The target is a DUF2344 domain-containing protein from Bacillota.

Target sequence: MFRYRIIYAKVGPARYISHLDLLRVFDRSARRAGLPVAYTQGFNPHPKMTFAAPLSVGTAGEAEYADMELARDIDPAVVKSALAGAMPQGLRLIEVDRTPEAAASLMALVERATYSARAELASPLRDEVLARAIDSFLARPQIIIERQGKAGAKKEYDIRPGIFAMSGCVNNDIIKIKAELKTGSSGNVRFEELLAAFLKESRLPLRGRLSLTRTGLLFRGAEQG

Starting binder sequence: DEEDEELLEEAVRRFIWGYPSDDEETQRRLIAFLRRKAEEPDGEKYAEILRYYEQVYRDWLNR

Modelled complex:
């Protein structure tokens, strides 16, 4: 079997494809492109594909990662071209490369993610006010949020250790907030959770909802740039 | 609500990525659903899906 690493954007209407359906979309697109997708054994075969990290419905992804196995060795450039031609609008291929079959999984390697949020302001906000709100928020020794646990029980989590960076600016009535957050099997801070906690405290004058984008994934052992 | 989530998922499947159907009645119901939800607060996602459907339909007419 031959493993390919796919870097792609999930933008526009594709933001609304659920993570559960994303495997089906890749399978359908690869099959329509005539690619020999490898499948699991058993009564209910599945495409041999993995994703680095789930992305929330409605959040755009600028550089998302998936691994896909094919039954034949095909030039990555041919795989990229064929697959790109069969994708729905908003799933855009950035890069396709061969990976060693013995390489660690994307899920085991992913460590952090970077995010950006954007909204219009309903009334003026000075940069200094935003900066102080963020500084105050980050100065808290704990930031407790609630998540659904087993059987619907709520459980509290401290997300502060998983916030590696957070900043914001205001330009022409547009607020932008950026963050670098823990992601992966050892822990995960969702950007939506961070923003909900921050907005509850800061009460920013937003005109509407924040538009969310995951801008990148950071993997253990990656070059620092 | 749960029914709205099911209708949204079906609309995304039919209009964004999935398997088209000749079931005109279901298609009309999905379009009506999207139009209604697009006018509510937080309706942007429904409006965006509807615009994509209209683009696909227009492309179909031009073949």
């Amino acid at each position: 079997m031959f493993r390919y690493r796919i870097i792609y954007a999930k933008v526009g209407p594709a933001r609304y494809i659920s993570h559960l359906d994303l495997l089906r979309v890749f399978d359908r697109s690869a099959r329509r492109a005539g690619l020999p997708v490898a499948y699991t054994q058993g009564f209910n075969p599945h495409p041999k594909m993995t994703f680095a990290a789930p992305l929330s419905v409605g959040t755009a992804g600028e550089a998302e990662y998936a691994d896909m196995e094919l039954a034949r060795d095909i030039d990555p450039a041919v795989v990229k071209s064929a697959l790109a031609g069969a994708m729905p609008q908003g799933l855009r291929l950035i890069e396709v490369d061969r990976t060693p079959e013995a390489a660690a999984s994307l899920m085991a390697l992913v460590e952090r993610a970077t995010y950006s949020a954007r909204a219009e302001l309903a009334s003026p906000l000075r940069d200094e006010v935003l900066a102080r709100a963020i500084d105050s928020f980050l100065a808290r020794p704990q930031i407790i949020i609630e998540r659904q646990g087993k059987a619907g029980a709520k459980k509290e989590y401290d997300i502060r250790p998983g916030i590696f960076a957070m900043s914001g600016c205001v330009n022409n009535d547009i607020i932008k907030i950026k963050a670098e957050l823990k992601t992966g099997s050892s822990g995960n801070v969702r950007f939506e959770e961070l923003l909900a906690a921050f907005l509850k405290e800061s009460r920013l004058p937003l005109r509407g909802r924040l538009s969310l984008t995951r801008t990148g994934l950071l993997f253990r052992g990656a070059e620092q740039g | 609500d749960e029914e709205d989530e099911e209708l949204l998922e079906e609309a995304v499947r039919r209009f964004i990525w999935g398997y088209p159907s000749d079931d005109e009645e279901t298609q009309r119901r999905l379009i009506a659903f999207l139009r209604r939800k697009a006018e509510e607060p937080d309706g942007e996602k429904y409006a965006e899906i509807l615009r994509y459907y209209e683009q696909v339909y227009r492309d179909w007419l031009n073949r």

All structures and binding changes described here were predicted by computation, and none was measured in the lab.

## Variant 1: I16A

I16A, in the binder's first helix, was predicted to diminish binding sharply. Ile16 had rested against target Pro13 and Ile17, and with alanine the binder could not be placed reliably. A methyl group was probably too small for this nonpolar patch. The starting design remained the baseline.

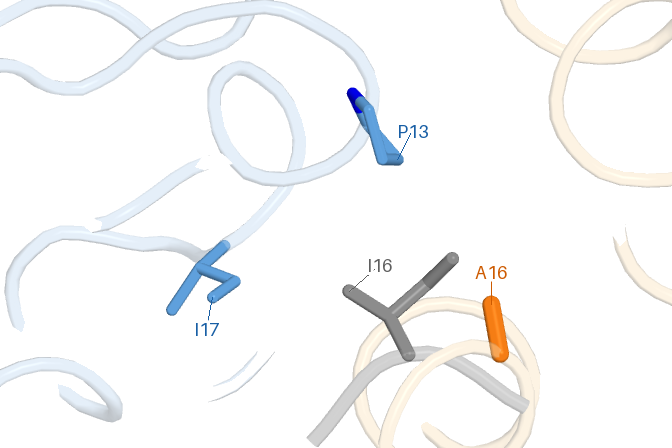
I16A is laid onto the earlier design's pose, with the old side chain in gray, the new one in orange, and target Pro13 and Ile17 in blue. Throughout, dashed lines are the polar contacts of just the one model drawn; a bond that most other predictions lack is treated as absent in the text.

## Variant 2: F15I

One position earlier, F15I was predicted to boost binding greatly and became the baseline. Phe15 had made no consistent contact, whereas Ile15 met target Pro13 and the binder shifted. Binder Ile16 gained packing against target Pro88 and a backbone-to-backbone hydrogen bond with Gln89, and binder Arg13 formed a salt bridge with target Asp21. Binder Trp17 left target Ile17, Asp21 and Arg24. The benefit may have come from this reseating as much as from the new contact.

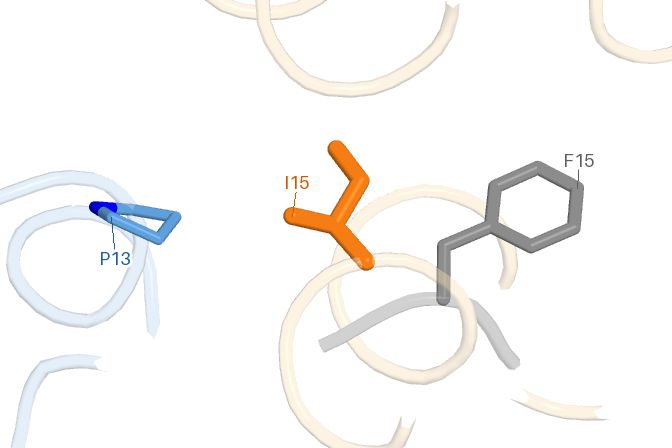
F15I is shown with target Pro13.

## Variant 3: R13E

The charge reversal R13E, in the first helix, was predicted to be beneficial and was carried forward. The salt bridge from Arg13 to target Asp21 gave way to one from Glu13 to target Arg28. Since this target face also carries Arg24 and Arg32, a positive side chain was plausibly a poor match despite having an acidic partner.

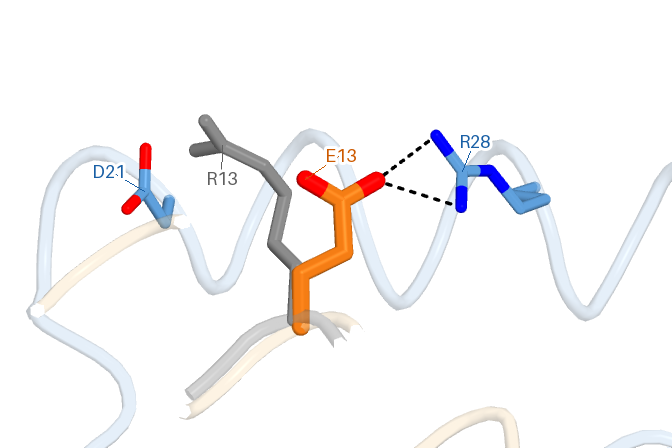
R13E is shown with target Asp21 and Arg28.

## Variant 4: V12K

V12K was predicted to be strongly deleterious and was dropped. Val12, in the first helix, had nestled against target Tyr16 and Ile17. Lysine still touched Tyr16 and hydrogen-bonded to its backbone, but lost Ile17. The added bond apparently could not compensate for putting a long, charged side chain where a compact, nonpolar one had fitted.

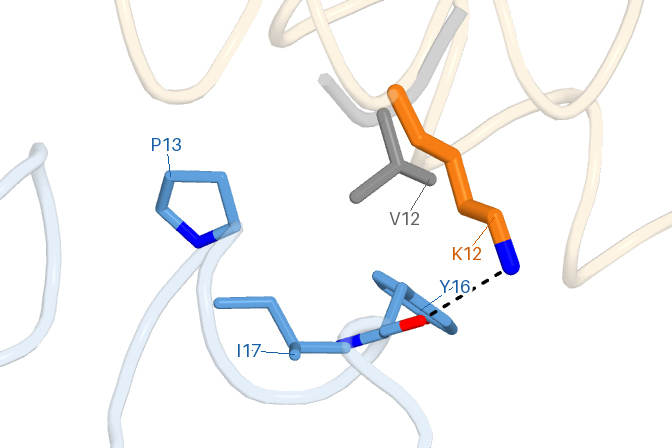
V12K is shown with target Pro13, Tyr16 and Ile17.

## Variant 5: E9S and Q27N

Together, E9S in the first helix and Q27N in the second were predicted to boost binding, and both joined the baseline. Glu9 had sat near the like-charged target Asp21, to which Ser9 instead made a hydrogen bond. Binder position 27 had no consistent contact before or after. Target Val25 switched partners from binder Trp17 to Ile16, and binder Tyr19 lost a hydrogen bond to target Arg28. Relief of charge repulsion is a likely explanation, but neither replacement was tried alone.

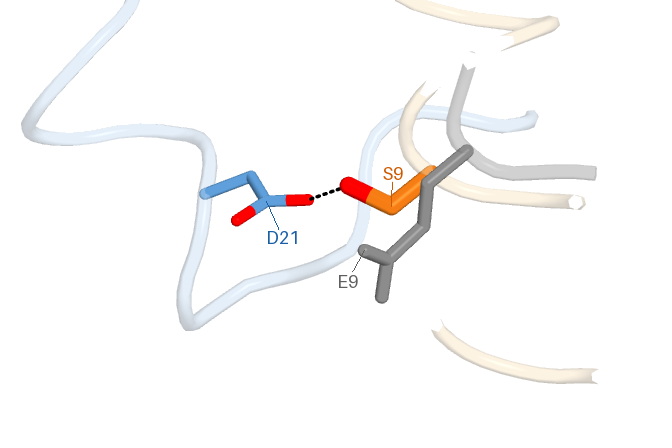
E9S is shown with target Asp21.

## Variant 6: E13N

E13N was predicted to be neutral, so Glu13 stayed. Asparagine gave up the salt bridge to target Arg28 and only grazed Asp21 and Val25. This suggests that the earlier gain at this position owed more to removing arginine than to forming that bridge.

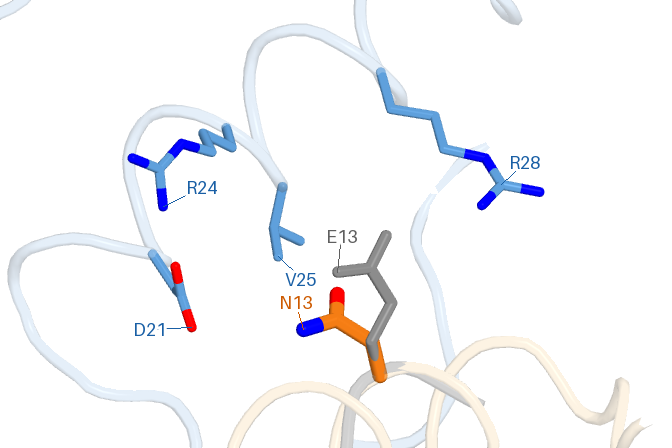
E13N is shown with target Asp21, Arg24, Val25 and Arg28.

## Variant 7: I16A and W17A

Combining I16A with W17A was predicted to diminish binding severely, and neither was kept. Binder Ile16 had contacted target Pro13, Ile17, Val25 and Pro88, while binder Trp17 lay against target Arg28, Ser29, Arg32 and Pro88. Without these two side chains, no reliable binding arrangement emerged. Because I16A alone had done the same to the starting design, the pair did not reveal the tryptophan's share.

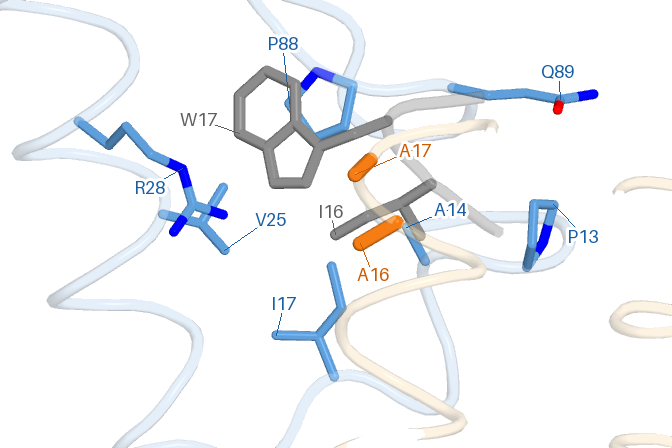
I16A and W17A are shown with target Pro13, Ala14, Ile17, Val25, Arg28, Pro88 and Gln89.

## Variant 8: E48V

In the third helix, E48V was predicted to leave binding about the same and was not adopted. Valine kept the packing against target Tyr16 but lost glutamate's hydrogen bond to it and the salt bridge to target Arg15. Binder Lys45 also left Tyr16, while binder Asp42 gained a salt bridge to target Arg209. The polar contacts of Glu48 were perhaps dispensable, or offset by this new pairing.

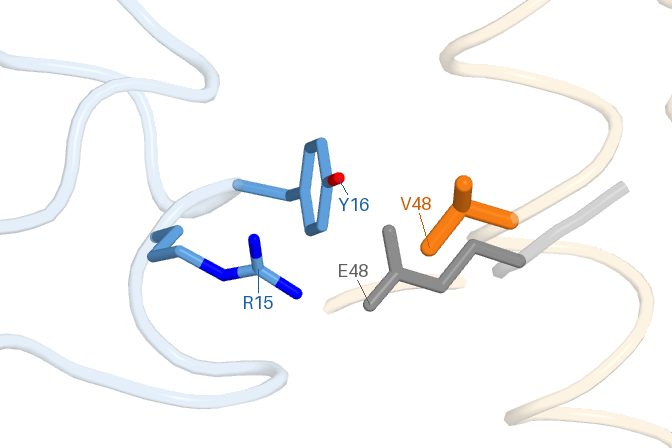
E48V is shown with target Arg15 and Tyr16.

## Variant 9: V12F and W17L

The pair V12F and W17L was predicted to be highly deleterious, and the baseline stood. The binder, previously held against target Tyr16 and Ile17 by Val12 and around target Arg28 and Pro88 by Trp17, no longer had a dependable placement. Phenylalanine may have crowded one site or leucine underfilled the other, but their effects could not be separated.

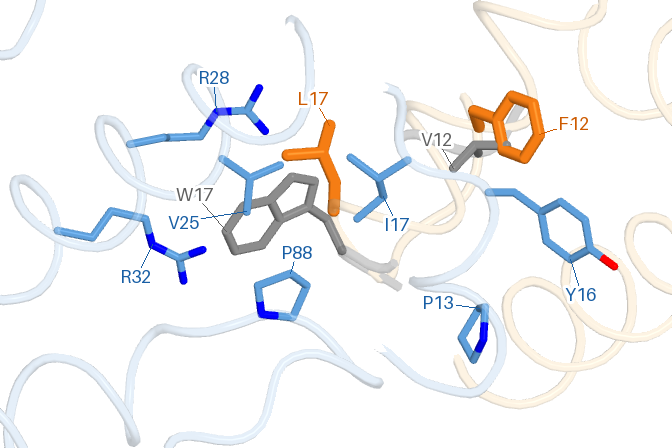
W17L and V12F are shown with target Pro13, Tyr16, Ile17, Val25, Arg28, Arg32 and Pro88.

## Variant 10: K45F

The prediction for K45F, in the third helix, was neutral, and lysine was retained. Phenylalanine preserved the contact with target Tyr16 and also reached Val57. Extra nonpolar contact here seemed to add little.

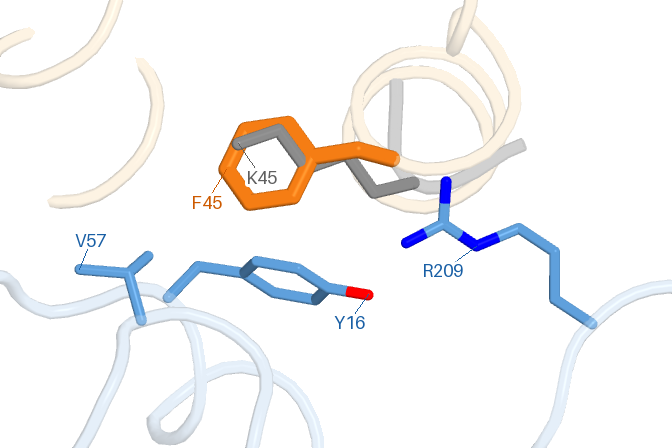
K45F is shown with target Tyr16, Val57 and Arg209.

## Variant 11: Y52Q

Further along that helix, Y52Q was predicted to diminish binding greatly and was discarded. Tyr52 had covered target Gly12 and Pro13 and hydrogen-bonded to Arg15. Glutamine kept only the Pro13 contact, although binder Tyr19 regained its hydrogen bond to target Arg28. The tyrosine probably supplied a broad surface and a reach that glutamine lacked.

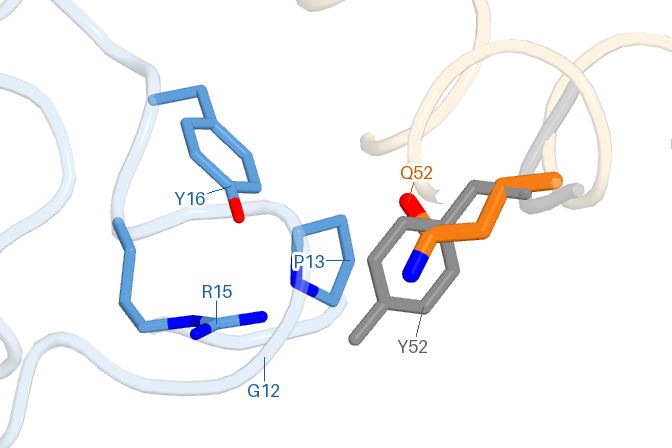
Y52Q is shown with target Gly12, Pro13, Arg15 and Tyr16.

## Variant 12: W17A

On its own, W17A was predicted to be strongly deleterious, so Trp17 stayed. Alanine maintained none of the contacts with target Arg28, Ser29, Arg32 and Pro88, and neighboring binder Ile16 lost target Val25. A flat indole ring can lie against both proline and the long side chains of arginines, which may explain its value here.

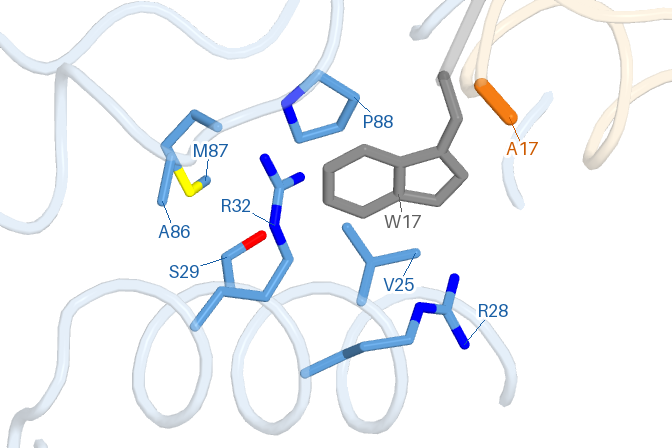
W17A is shown with target Val25, Arg28, Ser29, Arg32, Ala86, Met87 and Pro88.

## Variant 13: I49K

Binding was predicted to diminish steeply with I49K, a third-helix replacement that was not kept. Both isoleucine and lysine touched target Tyr16, though binder Lys45 lost its contact with that residue. The same loss had been tolerated with E48V, so the contacts alone did not explain the outcome. Partly burying a charge beside the ring may have been costly.

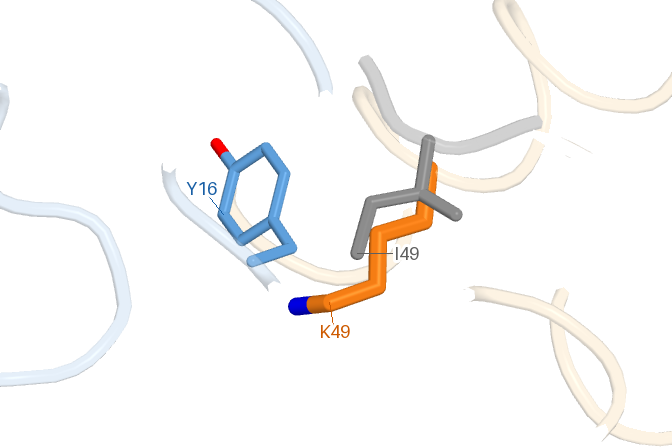
I49K is shown with target Tyr16.

## Variant 14: W17I

W17I was predicted to be severely deleterious and was set aside. Isoleucine made no lasting contact where tryptophan had spanned target Arg28 to Pro88. Binder Ile16 also lost target Val25 and its backbone hydrogen bond with Gln89. Hydrophobicity alone seemed insufficient without the size and shape of the indole.

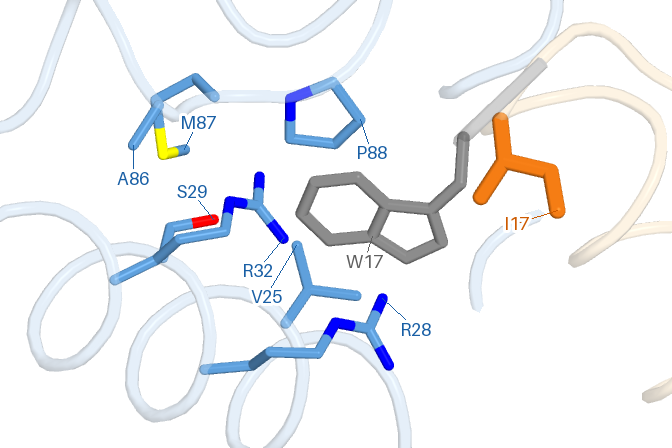
W17I is shown with target Val25, Arg28, Ser29, Arg32, Ala86, Met87 and Pro88.

## Variant 15: E13D

E13D was predicted to have little effect on binding, leaving the baseline unchanged. The shorter acid still formed the salt bridge with target Arg28. Along with the asparagine variant, this pointed to a position that accepts acidic or neutral polar side chains.

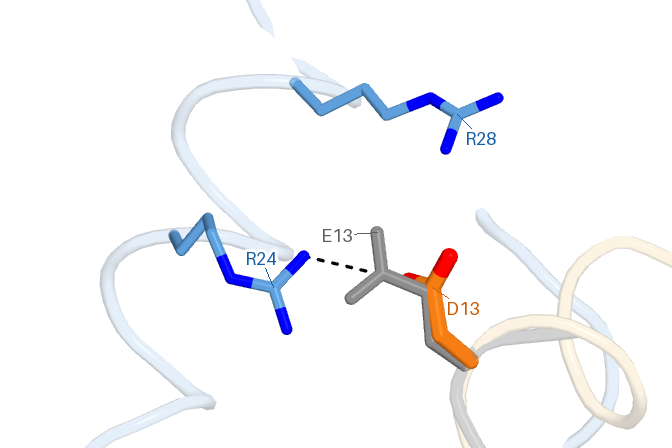
E13D is shown with target Arg24 and Arg28.

## Variant 16: I16V and K45W

I16V with K45W was predicted to be neutral, and neither was carried forward. Valine lost target Val25 but kept Pro13, Ile17, Pro88 and the backbone bond with Gln89. Binder Trp45 stayed against target Tyr16 and added Val57 and Gly58. This variant alone could not distinguish two harmless replacements from two that cancelled.

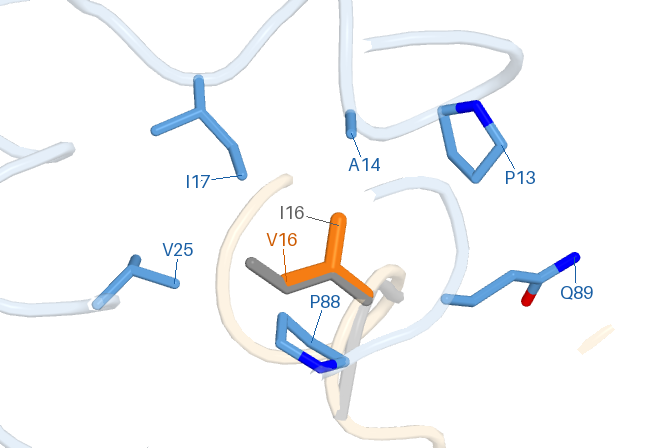
I16V is shown with target Pro13, Ala14, Ile17, Val25, Pro88 and Gln89.

## Variant 17: I16Y

I16Y was predicted to diminish binding sharply and was rejected. The new tyrosine retained target Ile17, Val25, Pro88 and the bond with Gln89, but lost Pro13. Binder Ser9, Val12 and Lys45 also lost their contacts with target Asp21, Ile17 and Tyr16, respectively. The bulky ring probably kept the surrounding interface from seating closely.

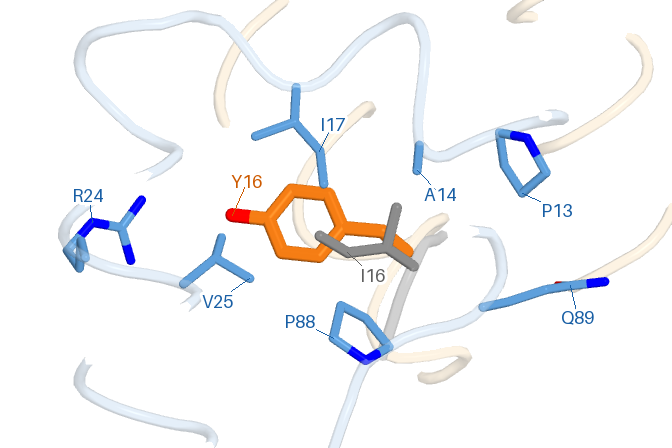
I16Y is shown with target Pro13, Ala14, Ile17, Arg24, Val25, Pro88 and Gln89.

## Variant 18: I16V

Taken alone, I16V was predicted to be neutral, and Ile16 remained. Again, only the contact with target Val25 disappeared. A compact, branched side chain thus seemed sufficient, and K45W had probably not been masking a loss in the paired variant.

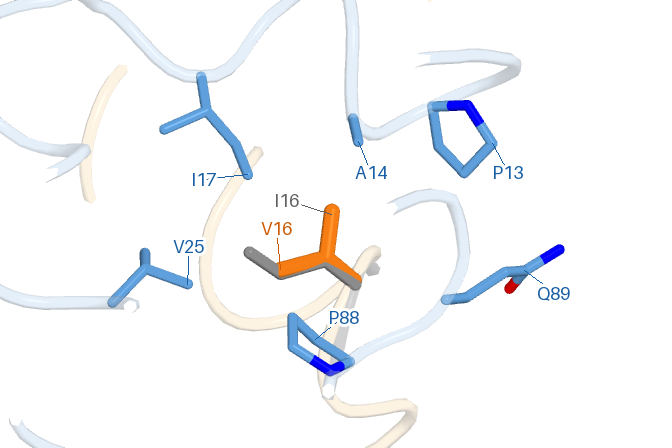
I16V is shown with target Pro13, Ala14, Ile17, Val25, Pro88 and Gln89.

## The best design and what the target favors

The best design was variant 5, carrying E9S, R13E, F15I and Q27N. It was predicted to bind far better than the starting design, and its interface was modelled with confidence.

Final binder sequence: DEEDEELLSEAVERIIWGYPSDDEETNRRLIAFLRRKAEEPDGEKYAEILRYYEQVYRDWLNR

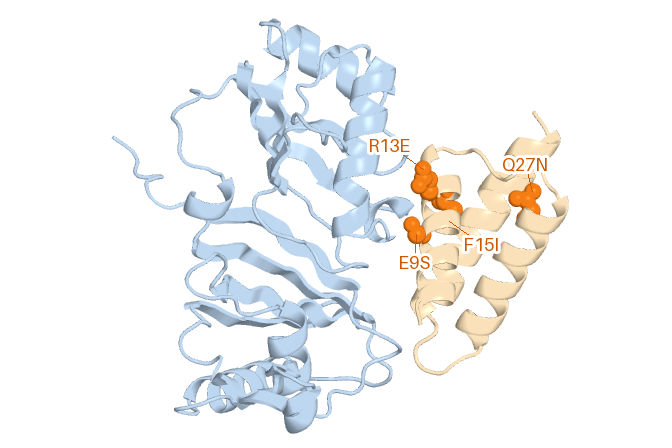
The whole final complex is shown with the target in pale blue, the binder in pale orange, and side chains that differ from the start as orange spheres.

The predictions favor a closely fitted nonpolar surface on the binder's first helix. This means valine at 12 against target Tyr16 and Ile17, isoleucine at 15 against target Pro13, isoleucine or valine at 16 among target Pro13, Ile17 and Pro88, and tryptophan at 17 across target Arg28, Ser29, Arg32 and Pro88. On the third helix, they favor isoleucine at 49 against target Tyr16 and tyrosine at 52 over target Gly12 and Pro13.

The polar positions appear more forgiving. Binder position 13 accepts glutamate, aspartate or asparagine, and serine seems to suit position 9 beside target Asp21, although it was only assessed with Q27N. Aromatic residues at 45 and valine at 48 brought no predicted gain.

The predictions argue against lysine at binder positions 12 and 49, arginine at 13, phenylalanine at 15, alanine or tyrosine at 16, and smaller, nonaromatic replacements for Trp17 or Tyr52.